Interviewer: The binder covers a strand of a Tersicoccus PRC-barrel domain-containing protein, along with a nearby helix and loops.

The target sequence is: MSPDIRIDSLLGRTVLDEAGEKVGKIGQVYLDNENGAPTWVTVKTRGKHAFVPIGLLGHTDDGATVPFSAEVLKDSPEVDVAKDLNRGREDVLYRYYGVTREQADQRASEAGHRYVRPGADDGDSLR

The starting minibinder is: MEYAQLLARYKDYSFILIVNKNFIPEYSIDFAFNLYKKIGDGYELVWQEKYFVKAKNEKELKKIEKEFIKKLKKEAKKKKKILKKLNQ

Structure prediction before any mutation:
């Protein structure tokens, strides 16, 4: 499966906090096991990859935005990807950010619908 | 567990690594080292190399993951230089 244009447009993008200050860059985009759609991003800060639900990202000409302070990212729960990013442990992150999985998924789906890869539905390698 | 990571970018070209880690029935990683070119409103997969690596345990899996990403990032930078010469 090939990544879509959403993935390319996210990777390496500057992340701004709610005050408009640069807090890091998107380092990784995590994909749903079932449908391959982006679910989480990591924001690289001071040697840490902070996990953020993709549905919480906003987008401006200056970069991606998060609706909270840099300290919220710094203090976010550490994630051991091999053991932690499963359904039960994702709930810890959702709870930390004060959203439900459904809220995050809906916001990501609405953005993803309007920002679906050009050509993805017409024969792209993604299924 | 699957994620995408940017290794290098030059103009309309993006070197993107797809990493898919498996833990059951055994530890392994699939890597897809992809080169995409933006064309109009979409992207074209210009080139791809795939790798598959097994590990004995989780510690080794993490080590292999880090080492492969470092190696492939170096490879992406070398290919970027070639693209610069060809795309004058």
């Amino acid at each position: 499966m090939s990544p879509d244009i959403r993935i390319d447009s996210l990777l390496g993008r500057t992340v701004l906090d709610e005050a408009g200050e640069k807090v890091g860059k998107i380092g990784q985009v995590y994909l749903d096991n079932e449908n391959g759609a982006p679910t989480w991003v990591t924001v690289k800060t001071r040697g840490k990859h902070a996990f953020v639900p993709i549905g919480l990202l906003g987008h401006t000409d200056d970069g991606a935005t998060v609706p909270f302070s840099a300290e919220v990212l710094k203090d976010s729960p550490e994630v051991d990807v091999a053991k932690d990013l499963n359904r039960g442990r994702e709930d810890v992150l959702y709870r930390y950010y004060g959203v439900t999985r459904e809220q995050a998924d809906q916001r990501a789906s609405e953005a993803g619908h309007r920002y679906v890869r050009p050509g993805a539905d017409d024969g792209d390698s993604l299924r | 567990m699957e994620y995408a990571q940017l290794l290098a970018r030059y103009k309309d070209y993006s070197f993107i690594l797809i990493v898919n880690k498996n833990f059951i029935p055994e530890y392994s990683i699939d890597f897809a080292f992809n080169l995409y070119k933006k064309i109009g409103d979409g992207y074209e997969l210009v080139w791809q190399e795939k790798y598959f690596v097994k590990a004995k345990n989780e510690k080794e899996l993490k080590k292999i993951e880090k080492e492969f990403i470092k190696k492939l990032k170096k490879e992406a930078k070398k290919k970027k230089k070639i693209l610069k010469k060809l795309n004058q």

How do they meet?

Designer: The structures and binding effects are all computational predictions, not experimental measurements. The binder's first strand pairs with the target's backbone at V29 and L31. Other binder side chains reach target D8 on the helix, L11 just beyond it, and the loop around A82. Each candidate modifies the current lead, and its changes carry forward only if predicted binding improves.

Interviewer: Is Y3→H/Q5→I/D41→E in the binder favourable or unfavourable for binding?

Designer: Unfavourable, as predicted. On the first strand, histidine still lies against target Q28 and Y30, but isoleucine cannot make glutamine's hydrogen bond to Q28. In a binder loop, E41 only grazes target I5, whereas D41 rests against P118. Any of the three could be responsible.

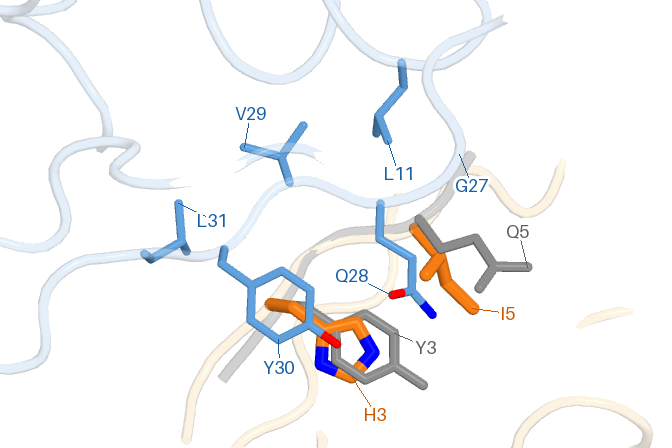
Y3→H and Q5→I near target Q28 and Y30, with old side chains gray, new ones orange and target residues blue. The close-ups each come from a single predicted structure, whose polar contacts are dashed; some don't hold up in repeat predictions, and the text doesn't count them.

Interviewer: Quick check on A4→G/L6→A/Y36→H: gain, loss, or wash?

Designer: A predicted loss. Binder G4 keeps the backbone hydrogen bond to target V29, but A6 hardly reaches target L11, and third-strand position 36 leaves target P3. Binder S14 and Y43 also lose their hydrogen bonds to target D8. Smaller side chains and a more flexible strand may loosen the fit.

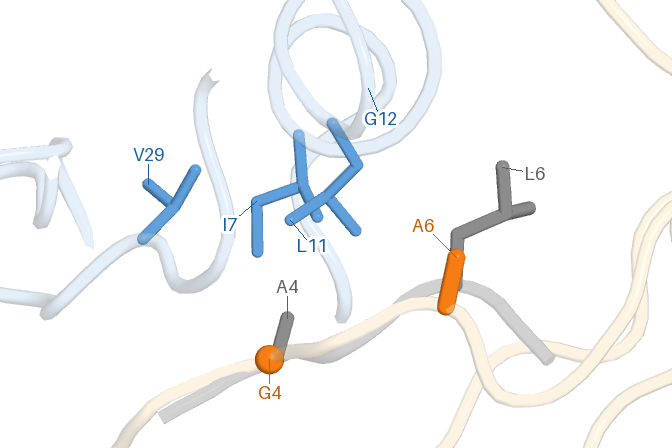
A4→G and L6→A near target I7, L11 and V29.

Interviewer: Can E2→I/Q5→L/N20→D be regarded as beneficial?

Designer: Yes, it is predicted to help, and it becomes the current lead. Binder I2 keeps both the backbone bond and the side-chain contact with target L31, a leucine that plausibly prefers a nonpolar neighbour to glutamate. Binder L5 gives up the hydrogen bond to target Q28, so that bond appears dispensable. Position 20 has no lasting contact either way.

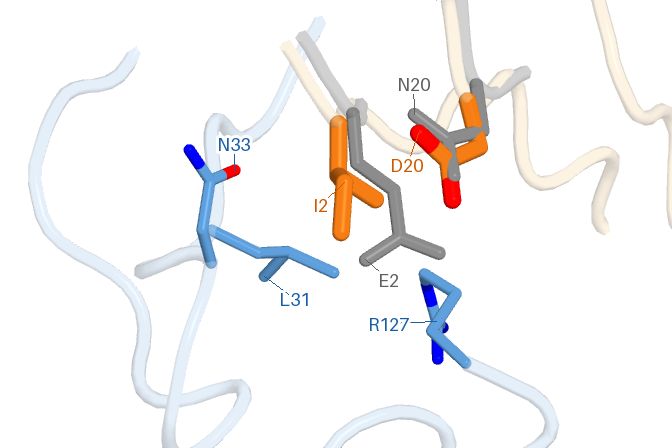
E2→I and N20→D with target L31, N33 and R127.

Interviewer: Is M1→G/I2→N/I16→H favourable or unfavourable?

Designer: Strongly unfavourable in the prediction. Glycine loses methionine's packing against target Y30 and D84, while asparagine keeps the backbone pairing but puts a polar group beside target L31. On the second strand, H16 leaves target L11 and hydrogen-bonds to Y115. The binder shifts, and its R9 loses a salt bridge to target D8.

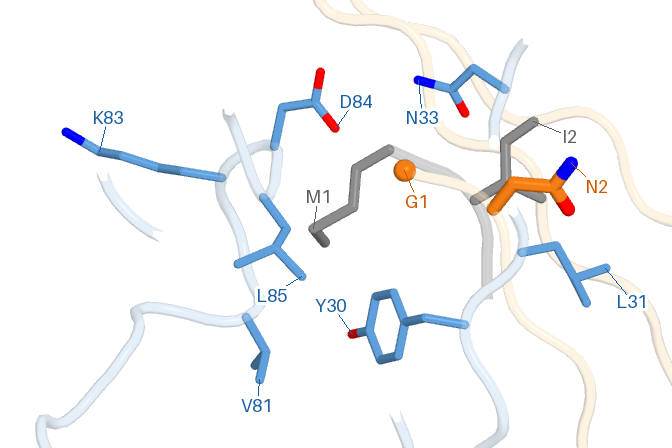
M1→G and I2→N near target Y30, L31 and D84.

Interviewer: A4→Q/I18→W/K21→H: gain, loss, or wash?

Designer: A large predicted loss. Binder Q4 adds contact with target L11, and W18 newly reaches target L31 and L126. However, H21 drops lysine's hydrogen bond to the backbone of target V81, and the binder shifts, losing contacts with the target helix. The bulky tryptophan may gain its contacts by displacing the binder.

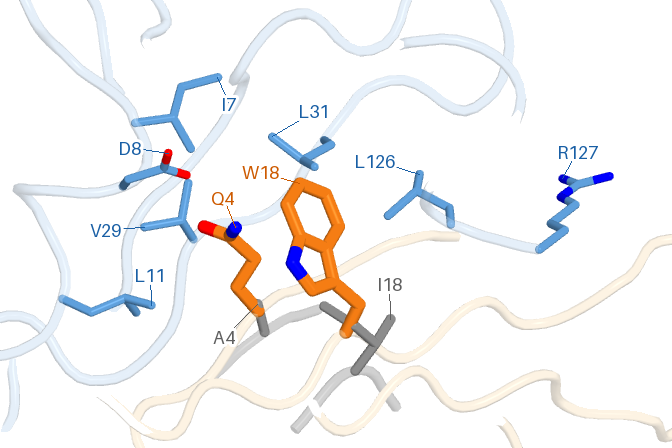
A4→Q and I18→W near target L11, L31 and L126.

Interviewer: Does E60→D/L61→M/K62→E, in the binder's helix, benefit engagement?

Designer: Yes, predicted binding improves, making this the current lead. Positions 60 and 61 make no sustained contact before or after. Position 62 stays against target A82 but loses its salt bridge to D80. Elsewhere, binder M1 gains target L85, and binder E58 eases off target K83. These contacts don't clearly explain the gain.

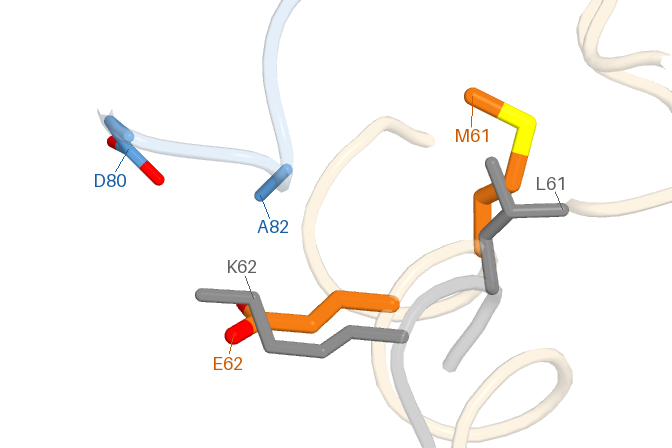
K62→E and L61→M with target D80 and A82.

Interviewer: Would you call M1→S/L6→M/F23→K favourable or unfavourable?

Designer: Unfavourable, as modelled. Serine hydrogen-bonds to target D84 but no longer reaches L85. In the binder's loop, lysine only brushes target D84, where phenylalanine covers K83 and D84. Binder M6 still meets target L11, so reduced packing on the K83 to L85 stretch is the likelier cost.

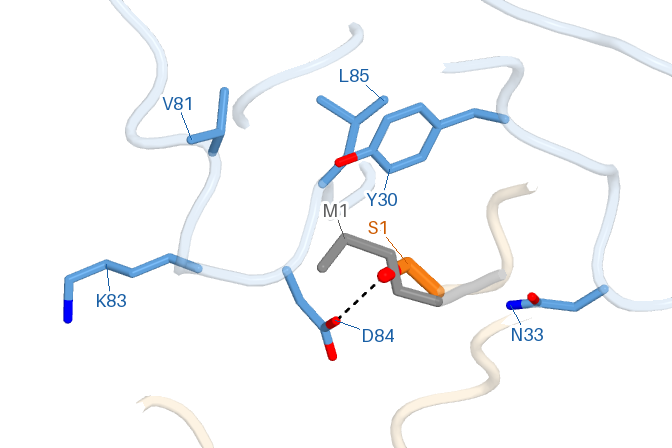
M1→S near target Y30, D84 and L85.

Interviewer: Gain, loss, or wash for M1→Y/I16→Y?

Designer: A large computed loss. Binder Y1 hydrogen-bonds to the backbone of target L85 but abandons Y30 and D84. Binder Y16 keeps its neighbours and adds target P3 and a hydrogen bond to D8. Meanwhile, binder K21 and F23 lose their former loop contacts, suggesting that the larger rings disturb the surrounding fit.

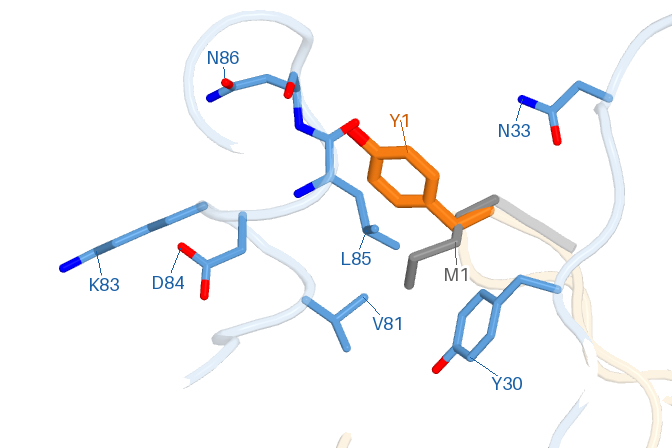
M1→Y near target Y30, V81 and L85.

Interviewer: Can A4→F/L6→K be considered beneficial?

Designer: No, it is predicted to be detrimental. Phenylalanine adds packing against target I7 and L31, and lysine forms a salt bridge with target D8 while staying on L11. But binder R9 loses its bond to the D8 backbone, and binder M1 leaves target D84 and L85. A charge beside nonpolar L11 may be costly, though the two effects can't be separated.

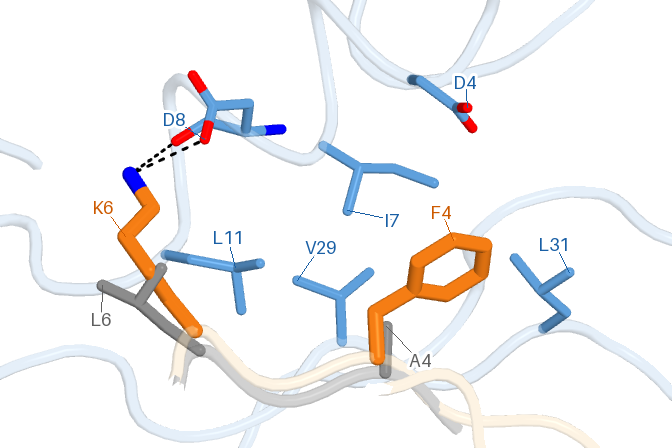
A4→F and L6→K near target I7, D8, L11 and L31.

Interviewer: Is L6→V/E58→Q/E62→D favourable or unfavourable?

Designer: Very unfavourable, by prediction. Valine still touches target L11. On the binder's helix, Q58 gains packing and a hydrogen bond at target A82, while the shorter D62 nearly loses that residue. Shortening positions 6 and 62 may matter, but the contacts don't account for so large a drop.

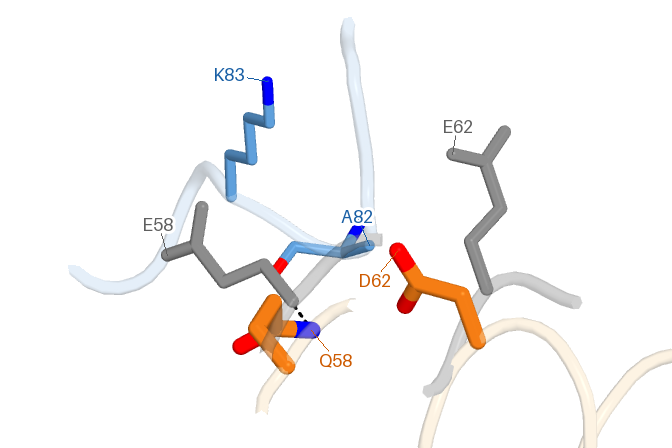
E58→Q and E62→D near target A82 and K83.

Interviewer: Quick check on L5→I/R9→L: gain, loss, or wash?

Designer: A modelled loss. Binder I5 settles against target Q28, but leucine at 9 replaces neither arginine's salt bridge to target D8 nor its hydrogen bonds to the D8 and L11 backbone. The binder shifts, plausibly because that polar anchor is gone.

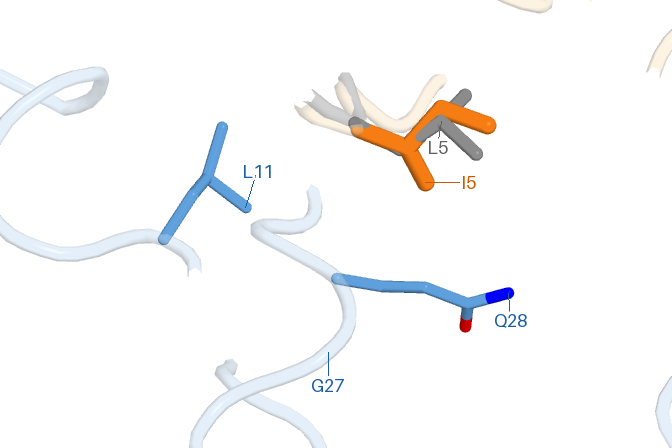
L5→I near target L11, G27 and Q28, with the old binder laid onto the new pose.

Interviewer: Is M1→R/F23→L/E58→A beneficial for engagement?

Designer: No, predicted binding weakens. Arginine keeps methionine's neighbours and adds a salt bridge to target E90 and a hydrogen bond to the L85 backbone. Binder L23, however, loses most of the ring's contact with target K83 and D84, and A58 loses an already faint contact. Those losses may outweigh the new bonds.

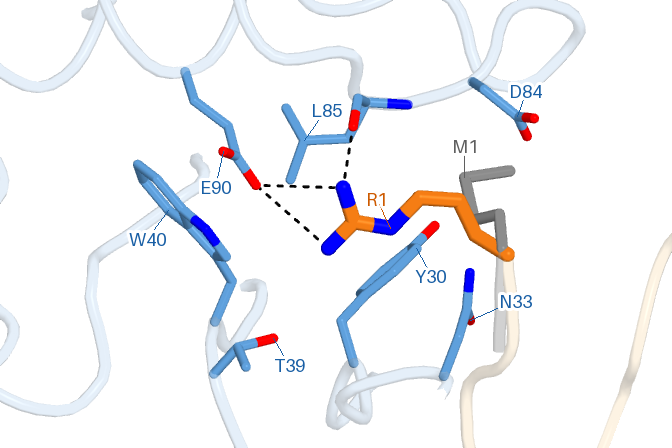
M1→R near target Y30, D84, L85 and E90.

Interviewer: Favourable or unfavourable for A4→Y/I24→S?

Designer: Favourable in the prediction, and it becomes the current lead. Tyrosine keeps the backbone bond to target V29 and covers I7 and L31, nonpolar side chains that alanine doesn't reach. Binder position 24 has no stable contact either way, so the ring is the likelier contributor. Phenylalanine makes the same contacts in the A4→F/L6→K candidate, so the accompanying change or the hydroxyl may decide the difference.

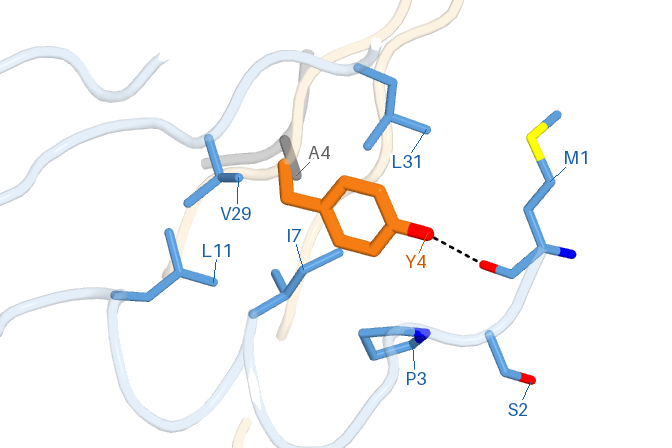
A4→Y near target I7, V29 and L31.

Interviewer: And I2→V/Y36→Q: gain, loss, or wash?

Designer: A large predicted loss, and the binder can't be placed reliably, so its new contacts are unknown. Valine trims the side chain that meets target L31. Binder Y36 has no persistent target contact in the current lead, but it might support the binder's own fold.

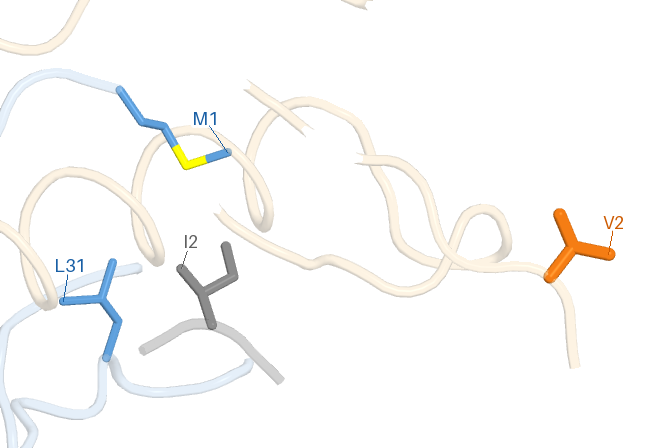
I2→V near target M1 and L31, with the variant laid onto the earlier design's pose.

Interviewer: Can Y3→K/K21→M/Y36→F be regarded as beneficial?

Designer: No, it is predicted to be highly detrimental, with no trustworthy binding arrangement. It removes the ring lying on target Q28 and Y30, the amine that bonds to the backbone of target V81, and the hydroxyl at binder position 36. Which matters most is unclear.

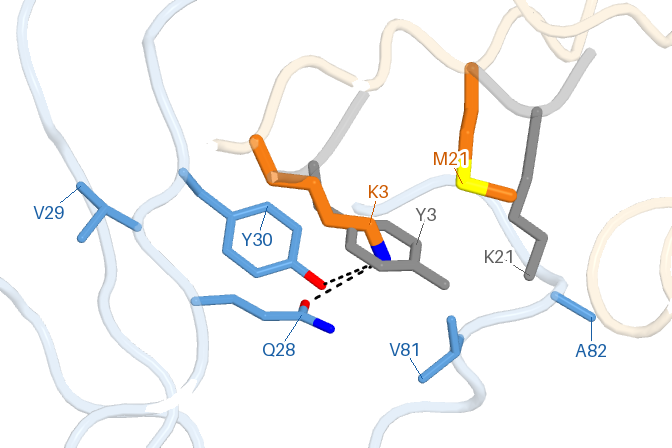
Y3→K and K21→M with target Q28, Y30 and V81.

Interviewer: Is Y3→W/N34→H favourable or unfavourable?

Designer: Strongly unfavourable, as computed. Tryptophan meets target Q28 and Y30 just as tyrosine does, and third-strand position 34 has no regular target contact in either form. The contacts leave this result unexplained.

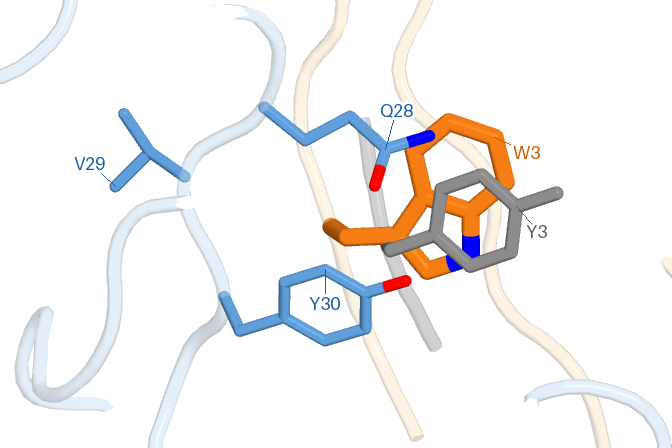
Y3→W near target Q28, V29 and Y30.

Interviewer: Gain, loss, or wash with M1→I/I16→L/D41→S?

Designer: A large modelled loss. Binder I1 keeps target Y30 but loses D84 and L85, binder L16 trades target D8 for I7, and S41 loses a light touch on target I5. The binder shifts, and its R9, K21 and F23 each lose a contact. Side-chain shape may matter here as well as hydrophobicity.

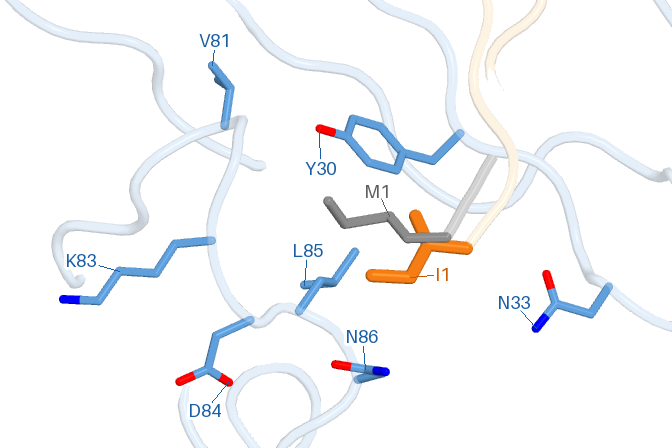
M1→I near target Y30, D84 and L85.

Interviewer: Does Y4→R/S14→D/F23→I benefit engagement?

Designer: No, predicted binding is far worse, and the binder sits differently. Its R4 pairs with target L31 instead of V29 and lies near the like-charged target R117. Binder D14 loses serine's hydrogen bond to target D8 and meets Y115, perhaps because the two acids repel. Binder I23 comes away from the target loop.

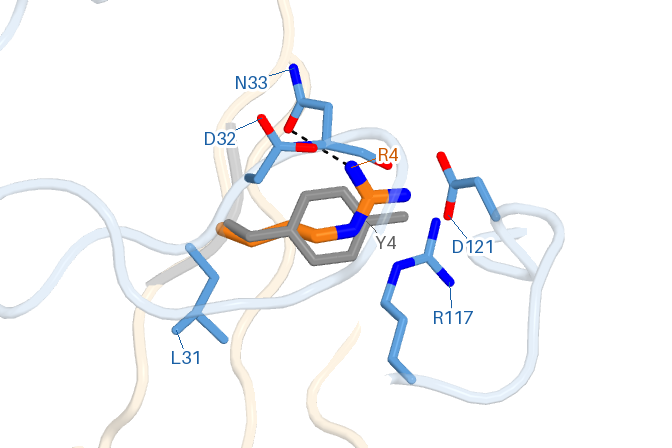
Y4→R near target L31, N33 and R117, with the old binder laid onto the new pose.

Interviewer: Which design comes out best overall?

Designer: The one carrying E2→I/Q5→L/N20→D, E60→D/L61→M/K62→E and A4→Y/I24→S. Its predicted binding is far better than the starting design's, and its interface is modelled with confidence.

Its sequence is: MIYYLLLARYKDYSFILIVDKNFSPEYSIDFAFNLYKKIGDGYELVWQEKYFVKAKNEKDMEKIEKEFIKKLKKEAKKKKKILKKLNQ

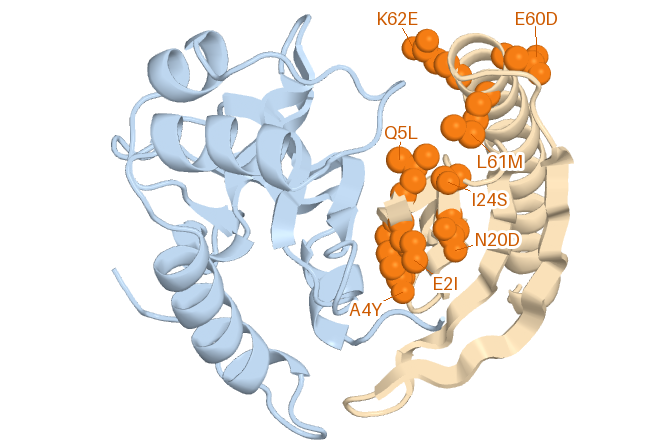
The final complex, with the target pale blue, the binder pale orange and side chains that differ from the start as orange spheres.

Interviewer: What does this target want from a binder?

Designer: The predictions favour a first strand paired through binder positions 2 and 4 with target L31 and V29, with nonpolar or aromatic side chains along it. That means a long, flexible methionine at 1 for target Y30, D84 and L85, isoleucine at 2 for L31, tyrosine at 3 for Q28 and Y30, and tyrosine at 4 for I7 and L31. Binder L6 and I16 cover target L11.

Around that core, target D8 is served by a positive charge at binder R9 and hydroxyls at S14 and Y43. The target loop from V81 to D84 takes a hydrogen bond from binder K21 and an aromatic ring from F23, while binder E58 and E62 meet target K83 and A82.

Because the changes come in groups, single-position preferences remain inferences. Still, the predictions argue against shrinking or reshaping the packing side chains at 1, 3, 6 and 16, removing the arginine at 9 or the ring at 23, and placing an acid beside target D8. They also discourage adding a hydrogen bond or salt bridge at the expense of existing packing.